Student: The target is a DUF2171 domain-containing protein from Pseudomonadota: MHAEHATIHGEVTYREGDGMPIAIPEGPVELTHADDSVTVSWKEPDENAAGVAALPRHEYDRYVKEGKIVTGGGAGGGAGDGGGD

The binder starts as this nanobody: EVQLLESGGGLVQPGGSLRLSCAASGFSIEHYFMSWVRQAPGKGPEWVSGIIGPDGITYYADSVQGRFTISRDNSKNTLYLQMNSLRAEDTAVYYCARILSFRLTSRGTSYSPDSRGQGTLVTVSS

Structure prediction before any mutation:
């Protein structure tokens, strides 16, 4: 699988270490798919601000199903339920 | 099993260059945020540079911006760090790492590593 573009629309969180959930900023992101995870990467509007967060695949799938991660760059997009493998 | 094996470290004079390599196995590096992290004697770990995505988007710590270049060869599953204009403060053990989360801000970096190699020593000294 290759990287794709998506939009964070709602509350999507990840954790660093032991911690409290940290929100991924709403707006455009890139997705990098691996077997067991999907990594979300973004650059914030401020210079020198950026982030990367690997989500477990089941959490990613849930966010897509809930409409919080909106996939498909829009060009030529087909219908998909986000849950089908 | 995830394995990362660094190489290319050594002794170099200030102003010199080295190229580090990291051979990865057990996963495809093109699918993960791959980074170099270094640890100088008596100091904590410092994130240096990272690369992610099929387009190879790169990130650098301010301390190395313009001097170091991260790259990868996905067909060889190998990560590289080209280090130019080396300074004494670059002396450290350099680790290749797979990073789960990372934030870069004006105040510095934070990250959560998943795995790293055993490291390769770079010594910059006259």
């Amino acid at each position: 699988m290759h990287a794709e573009h998506a939009t964070i629309h709602g509350e999507v969180t990840y954790r660093e270490g032991d911690g409290m959930p940290i929100a991924i900023p709403e707006g455009p992101v890139e997705l990098t798919h691996a077997d067991d995870s999907v990594t979300v990467s973004w650059k914030e509007p401020d210079e020198n601000a950026a982030g990367v967060a690997a989500l477990p695949r089941h959490e990613y799938d849930r966010y897509v199903k809930e409409g919080k991660i909106v996939t498909g760059g829009g060009a030529g997009g087909g219908a998909g339920d986000g849950g089908g493998d | 099993e995830v394995q990362l094996l660094e190489s290319g470290g050594g002794l170099v004079q200030p102003g010199g260059s080295l190229r580090l390599s990291c051979a990865a196995s057990g996963f495809s590096i093109e699918h993960y945020f791959m980074s170099w992290v270094r640890q100088a004697p008596g100091k904590g770990p410092e994130w240096v540079s990272g690369i992610i995505g099929p387009d190879g988007i790169t990130y650098y710590a301010d301390s190395v911006q313009g001097r170091f270049t991260i790259s990868r060869d996905n067909s060889k599953n190998t990560l590289y760090l080209q280090m130019n204009s080396l300074r004494a403060e670059d002396t450290a053990v350099y680790y290749c790492a797979r990073i789960l989360s990372f934030r870069l801000t004006s105040r510095g970096t934070s990250y959560s590593p998943d795995s790293r190699g055993q490291g390769t020593l770079v010594t910059v000294s006259s």

Where do they meet?

Tutor: Mostly along the target's strands. In the binder's CDR3 loop, Leu100, Phe102 and Leu104 pair backbone to backbone with target Ala54, Val52 and Ala50, while CDR1 and CDR2 add side-chain contacts. Numbering is sequential along each chain. All structures and outcomes here are a model's predictions, plausible but untested by experiment.

Student: What does isoleucine in place of the binder's Pro54 do?

Tutor: This CDR2 proline rests on target Ala3. Computed binding holds level, so the change is dropped. Isoleucine touches target Met1 instead, apparently an even trade.

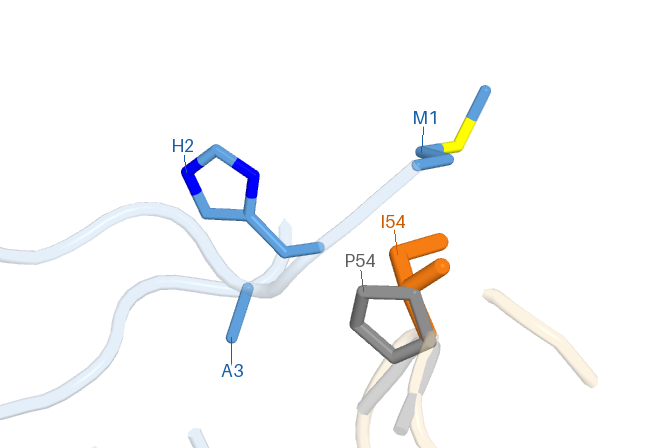
Isoleucine in place of Pro54 near target Met1, His2 and Ala3, with the old side chain gray, the new orange and the target blue. Dashes in these pictures mark polar contacts in a single prediction; a bond that most other predictions lack is treated as absent in the text.

Student: And alanine in place of Ile52?

Tutor: Ile52, in CDR2, lies against target Thr32 and Thr39. Computed binding goes down sharply. Although binder Arg103 gains a hydrogen bond to target Tyr14, alanine keeps no lasting contact, probably because it is too short.

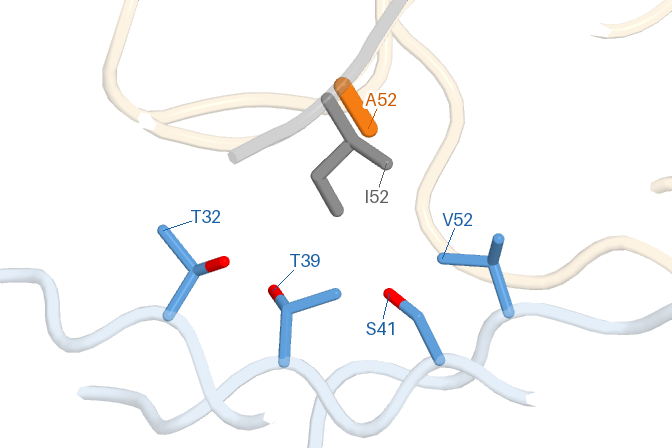
Alanine in place of Ile52, near target Thr32 and Thr39.

Student: What about threonine in place of Ser28, with glutamine in place of Leu104?

Tutor: Ser28, in CDR1, has no stable contact, while Leu104 pairs with target Ala50. Computed binding goes up, making this the running best. Thr28 stays unengaged, Gln104 keeps the pairing, and binder Ser112 loses its hydrogen bond to target Gly17. These contacts don't explain the gain, and neither change can be credited alone.

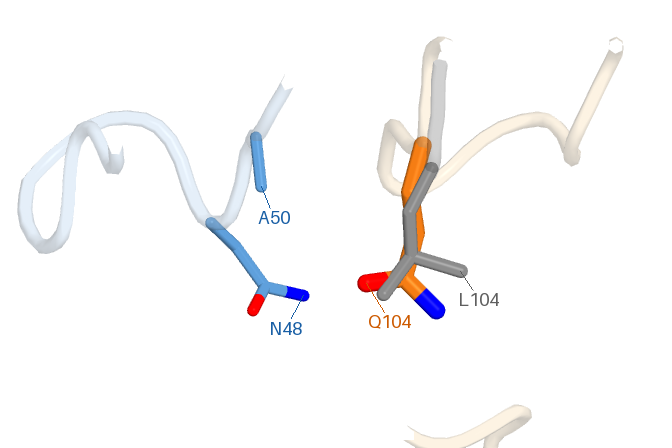
Glutamine in place of Leu104, near target Asn48 and Ala50.

Student: Tryptophan in place of Tyr59?

Tutor: This CDR2 tyrosine touches target Lys43, Ala50 and Val52. The change sends computed binding down. Tryptophan meets the same residues, so its larger ring may simply fit less well.

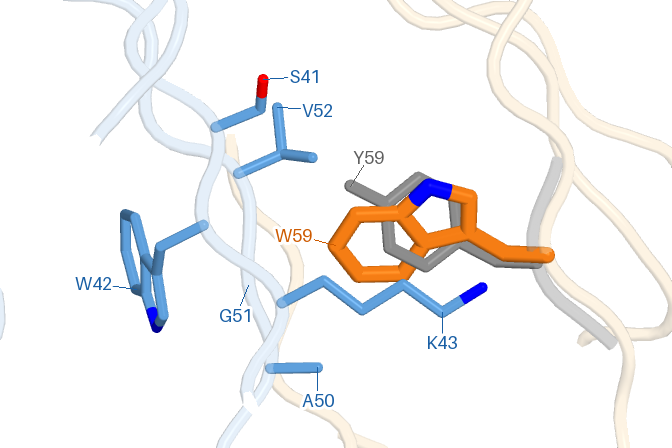
Tryptophan in place of Tyr59, near target Lys43, Ala50 and Val52.

Student: Tyrosine in place of His31?

Tutor: His31, in CDR1, leans on target Ala34. Computed binding hardly moves, so histidine stays. Tyrosine also reaches target Met1, but a chain end may be too mobile to offer much.

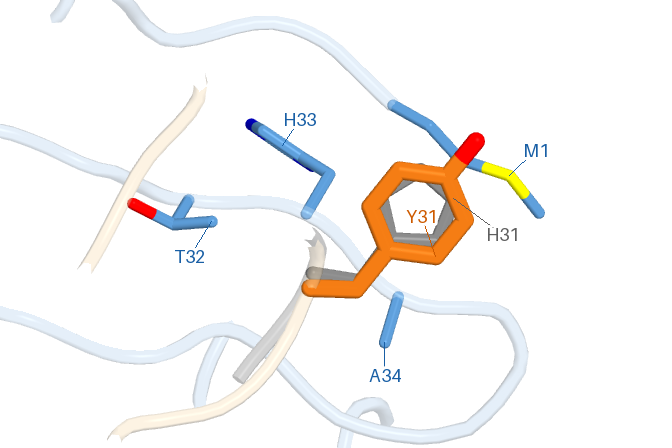
Tyrosine in place of His31, near target Met1 and Ala34.

Student: Suppose isoleucine in place of Pro54 comes with tyrosine in place of Leu100?

Tutor: Pro54 now touches target Met1, His2 and Ala3, and Leu100 pairs with target Ala54. Computed binding goes up, and both changes enter the running best. Ile54 touches target Met1. Tyr100 keeps the pairing and adds a hydrogen bond to the backbone of target Gly17, while binder Ser101 meets target Glu16. Since Ile54 alone was neutral earlier, tyrosine's hydroxyl is the likelier contributor.

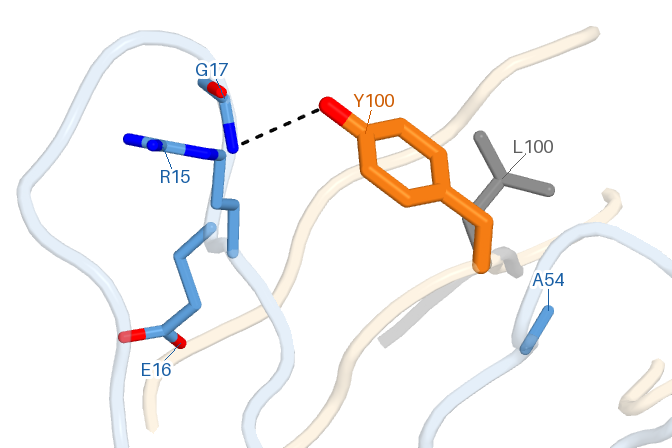
Tyrosine in place of Leu100, near target Gly17 and Ala54.

Student: Then valine in place of Ile54, which touches target Met1?

Tutor: Computed binding is about the same, and isoleucine remains. Valine contacts target Met1 and His2, and the position seems tolerant.

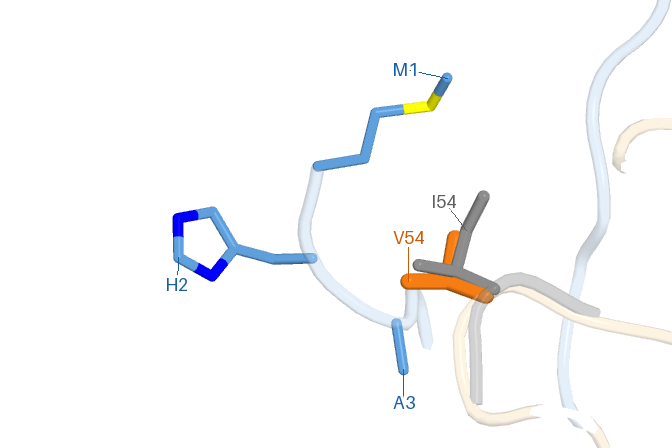
Valine in place of Ile54, near target Met1 and His2.

Student: Tryptophan in place of Ile57, plus valine in place of Phe102?

Tutor: Ile57, in CDR2, grazes target Glu30 and Lys43; Phe102 covers target Gly51 and Val52. Computed binding goes far down. Val102 keeps those partners and the pairing, Trp57 spreads over target Glu30, Ser41, Trp42 and Lys43, and binder Tyr59 gains hydrogen bonds, but Tyr100 loses its bond to target Gly17. Either the missing ring or the added bulk might unsettle CDR3.

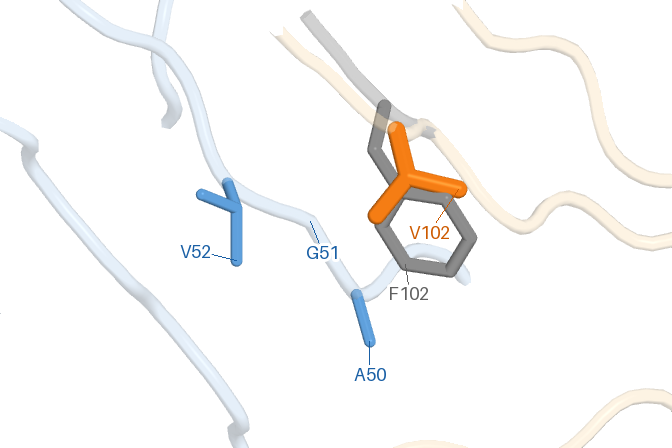
Valine in place of Phe102, near target Gly51 and Val52.

Student: How does tryptophan fare in place of Gln104?

Tutor: Gln104 holds target Ala50 through its backbone. Computed binding goes down steeply. Tryptophan keeps that bond and adds contacts with target Asn48 and Ala49, so the contacts don't explain the loss. Perhaps a large hydrophobic group sits poorly here.

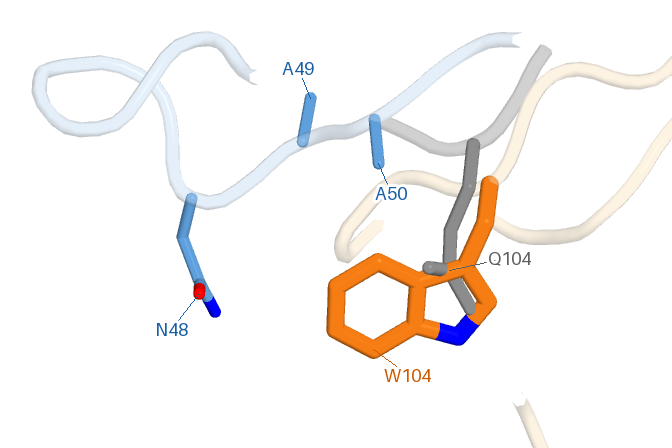
Tryptophan in place of Gln104, near target Asn48, Ala49 and Ala50.

Student: Histidine in place of Phe33, with phenylalanine in place of Tyr59?

Tutor: Both original residues touch target Val52, Phe33 from CDR1, and Tyr59 also meets target Lys43 and Ala50. Computed binding goes down a long way. The model cannot place this binder reliably, so there are no new contacts to interpret and neither change can be singled out.

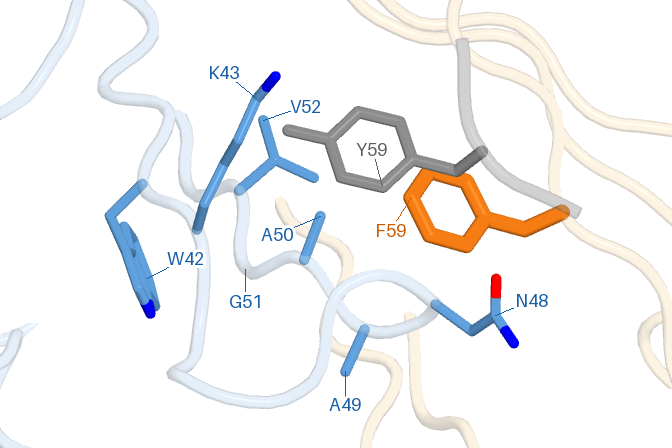
Phenylalanine in place of Tyr59, near target Lys43, Ala50 and Val52.

Student: Aspartate in place of Thr58, and isoleucine in place of Gln104?

Tutor: The backbone of Thr58, in CDR2, bonds to target Lys43, and that of Gln104 to target Ala50. The pair takes computed binding far down. Both bonds survive; binder Arg103 gains contact with target Tyr14, and Ser101 loses target Glu16. Position 104 may prefer a polar side chain, though the new charge could also be responsible.

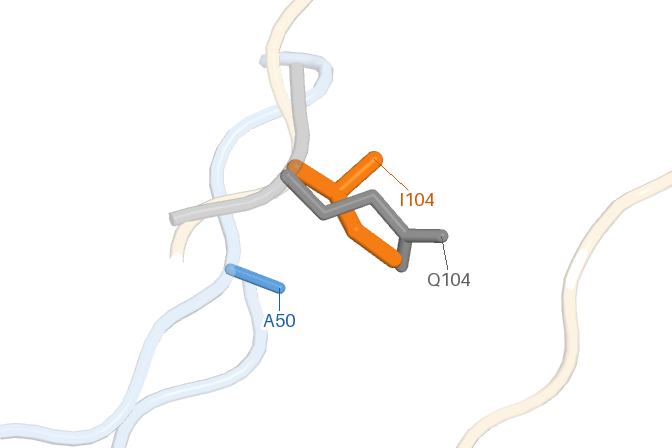
Isoleucine in place of Gln104, near target Ala50.

Student: What about tyrosine in place of Arg103?

Tutor: This CDR3 arginine only brushes target Tyr14, Glu16, Ala50 and Gly51. Computed binding goes up, giving a new running best. Tyrosine lies against target Glu44, Ala49 and Ala50 and hydrogen-bonds to Glu44. Its rigid ring probably covers the small alanines while presenting the hydroxyl to the acid.

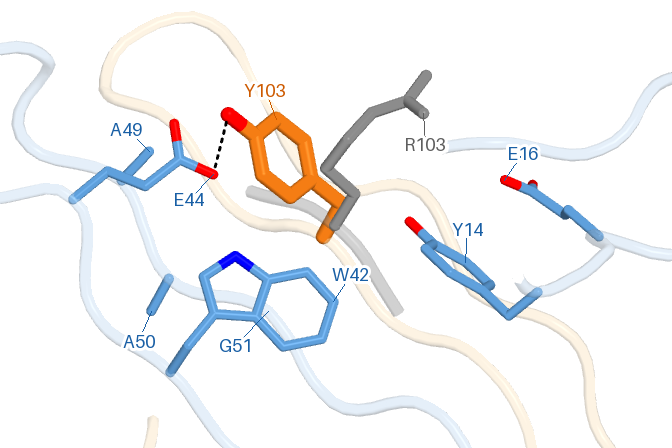
Tyrosine in place of Arg103, near target Glu44, Ala49 and Ala50.

Student: Glutamate in place of Asp55?

Tutor: Asp55, in CDR2, sits near target Glu30, another negative charge. Computed binding stays level, and aspartate is kept. Glutamate rests on target Ala3 instead, suggesting that the repulsion costs little.

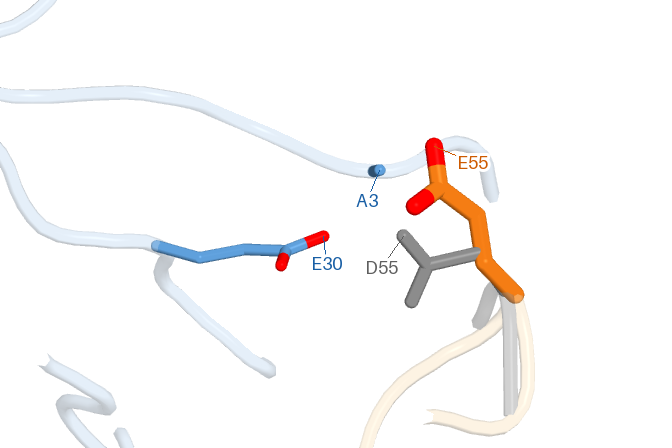
Glutamate in place of Asp55, near target Ala3 and Glu30.

Student: Tryptophan in place of Phe33, which sits on target Val52?

Tutor: Computed binding goes down drastically, and no dependable arrangement of the complex emerges. The space beside that valine may be too tight for a double ring.

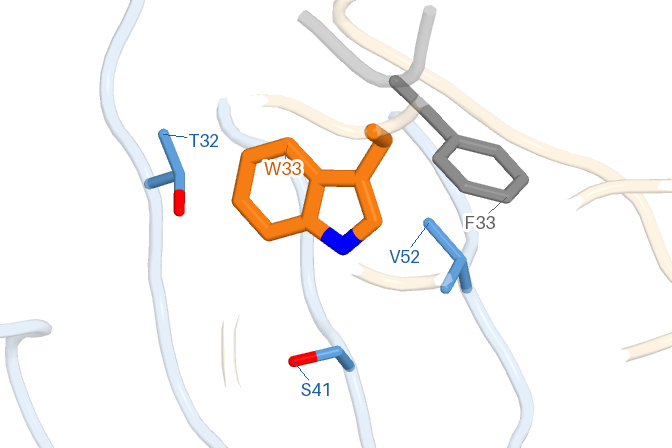
Tryptophan in place of Phe33, near target Thr32, Ser41 and Val52.

Student: And phenylalanine in place of His31, with tyrosine in place of Phe33?

Tutor: The originals touch target Ala34 and Val52, respectively. Again computed binding goes far down. Both contacts persist, but binder Ile52 loses target Thr32. Since position 31 tolerates tyrosine, the extra hydroxyl at 33 is the likelier cause, though it isn't isolated.

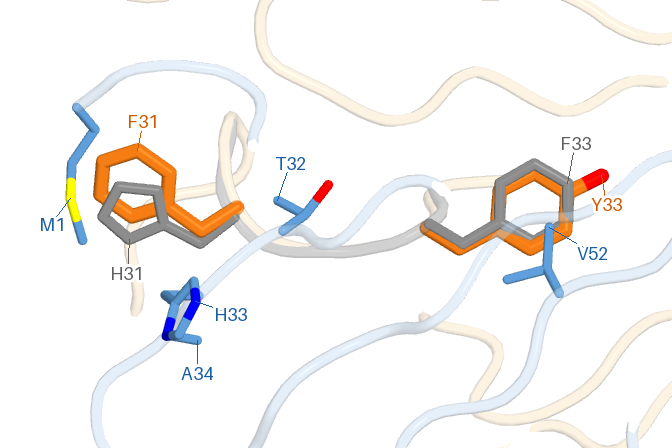
Phenylalanine in place of His31 and tyrosine in place of Phe33, near target Ala34 and Val52.

Student: Aspartate in place of Gly53, with tyrosine in place of Asp55?

Tutor: In CDR2, Gly53 skims target Thr32, and Asp55 neighbors target Glu30. Computed binding is essentially unchanged, so neither change is kept. Asp53 still skims that threonine, Tyr55 just reaches target Glu4, and Ile54 leaves target Met1. Neither new side chain seems to find a firm partner.

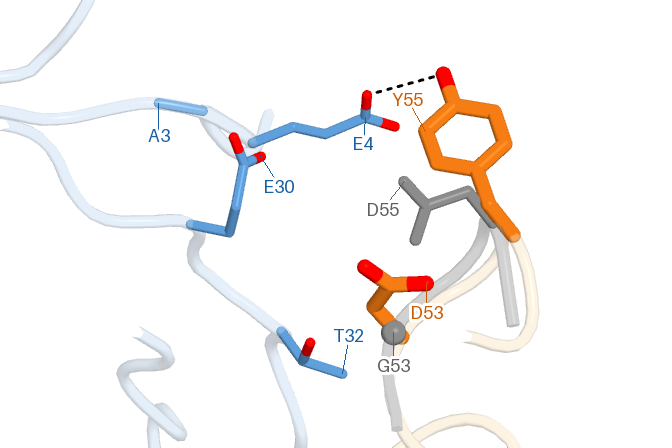
Aspartate in place of Gly53 and tyrosine in place of Asp55, near target Glu4, Glu30 and Thr32.

Student: Arginine in place of Tyr103, with isoleucine in place of Gln104?

Tutor: Tyr103 engages target Glu44, Ala49 and Ala50, and Gln104 pairs with that last alanine. Computed binding goes down heavily. Arginine forms a salt bridge with target Glu16 and a hydrogen bond to target Tyr14, while isoleucine keeps the pairing and presses on target Ala50. These apparently cannot make up for losing tyrosine and glutamine.

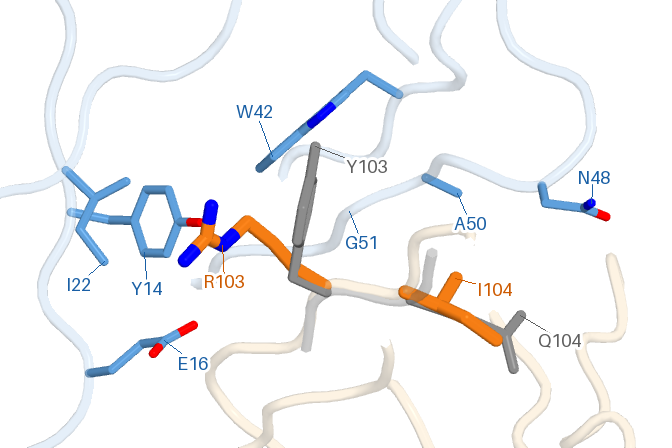
Arginine in place of Tyr103 and isoleucine in place of Gln104, near target Tyr14, Glu16 and Ala50.

Student: Tyrosine in place of Ser101, and glutamine in place of Thr105?

Tutor: These CDR3 residues touch target Tyr14 and Ala49, respectively. For this variant, computed binding goes down. Tyr101 adds target Ile22, but Gln105 only grazes target Asn48 and Ala49. Binder Tyr100 and Ser110 lose their hydrogen bonds to target Gly17 and Glu16, although binder Ser112 picks up the latter. The larger side chains may displace the loop.

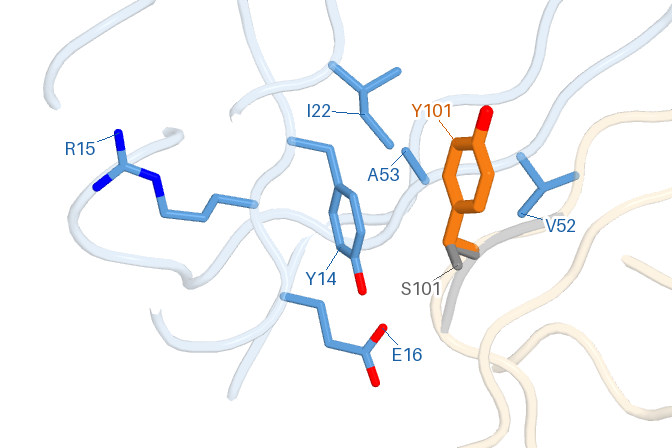
Tyrosine in place of Ser101, near target Tyr14, Glu16 and Ile22.

Student: Serine in place of His31, with asparagine in place of Tyr103?

Tutor: His31 touches target Ala34, and Tyr103 the patch around target Glu44. Computed binding goes down. Serine keeps its contact, but asparagine leaves the patch and hydrogen-bonds to target Tyr14. Losing the tyrosine probably matters more, though the changes come together.

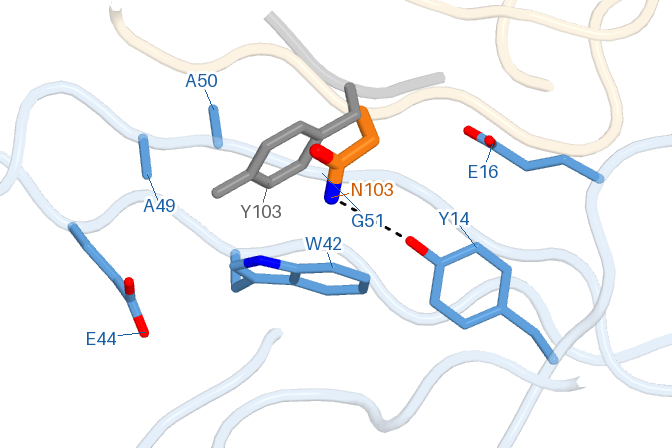
Asparagine in place of Tyr103, near target Tyr14 and Glu44.

Student: Which design is best overall?

Tutor: The one carrying Thr28, Ile54, Tyr100, Tyr103 and Gln104: EVQLLESGGGLVQPGGSLRLSCAASGFTIEHYFMSWVRQAPGKGPEWVSGIIGIDGITYYADSVQGRFTISRDNSKNTLYLQMNSLRAEDTAVYYCARIYSFYQTSRGTSYSPDSRGQGTLVTVSS

Its computed binding is far above the starting design's, and its interface is predicted with confidence.

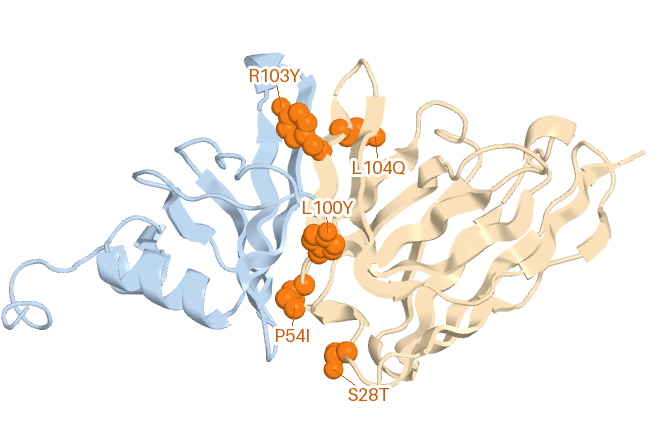
The final complex, with the target pale blue, the binder pale orange and side chains that differ from the start as orange spheres.

Student: So what does this target want from a binder?

Tutor: The predictions favor a CDR3 whose backbone pairs with target Ala50, Val52 and Ala54. Along it, they favor tyrosine at 103 facing target Glu44 and, less directly, tyrosine at 100 reaching target Gly17, phenylalanine at 102, glutamine at 104, and small residues at 101 and 105. Around target Val52, they favor keeping the binder's Phe33, Ile52 and Tyr59, whereas binder positions 31, 54 and 55 look permissive.

They argue against shrinking residue 52, enlarging 33 or 59, or putting bulky hydrophobic groups at 104. Extra contacts alone do not reliably raise computed binding.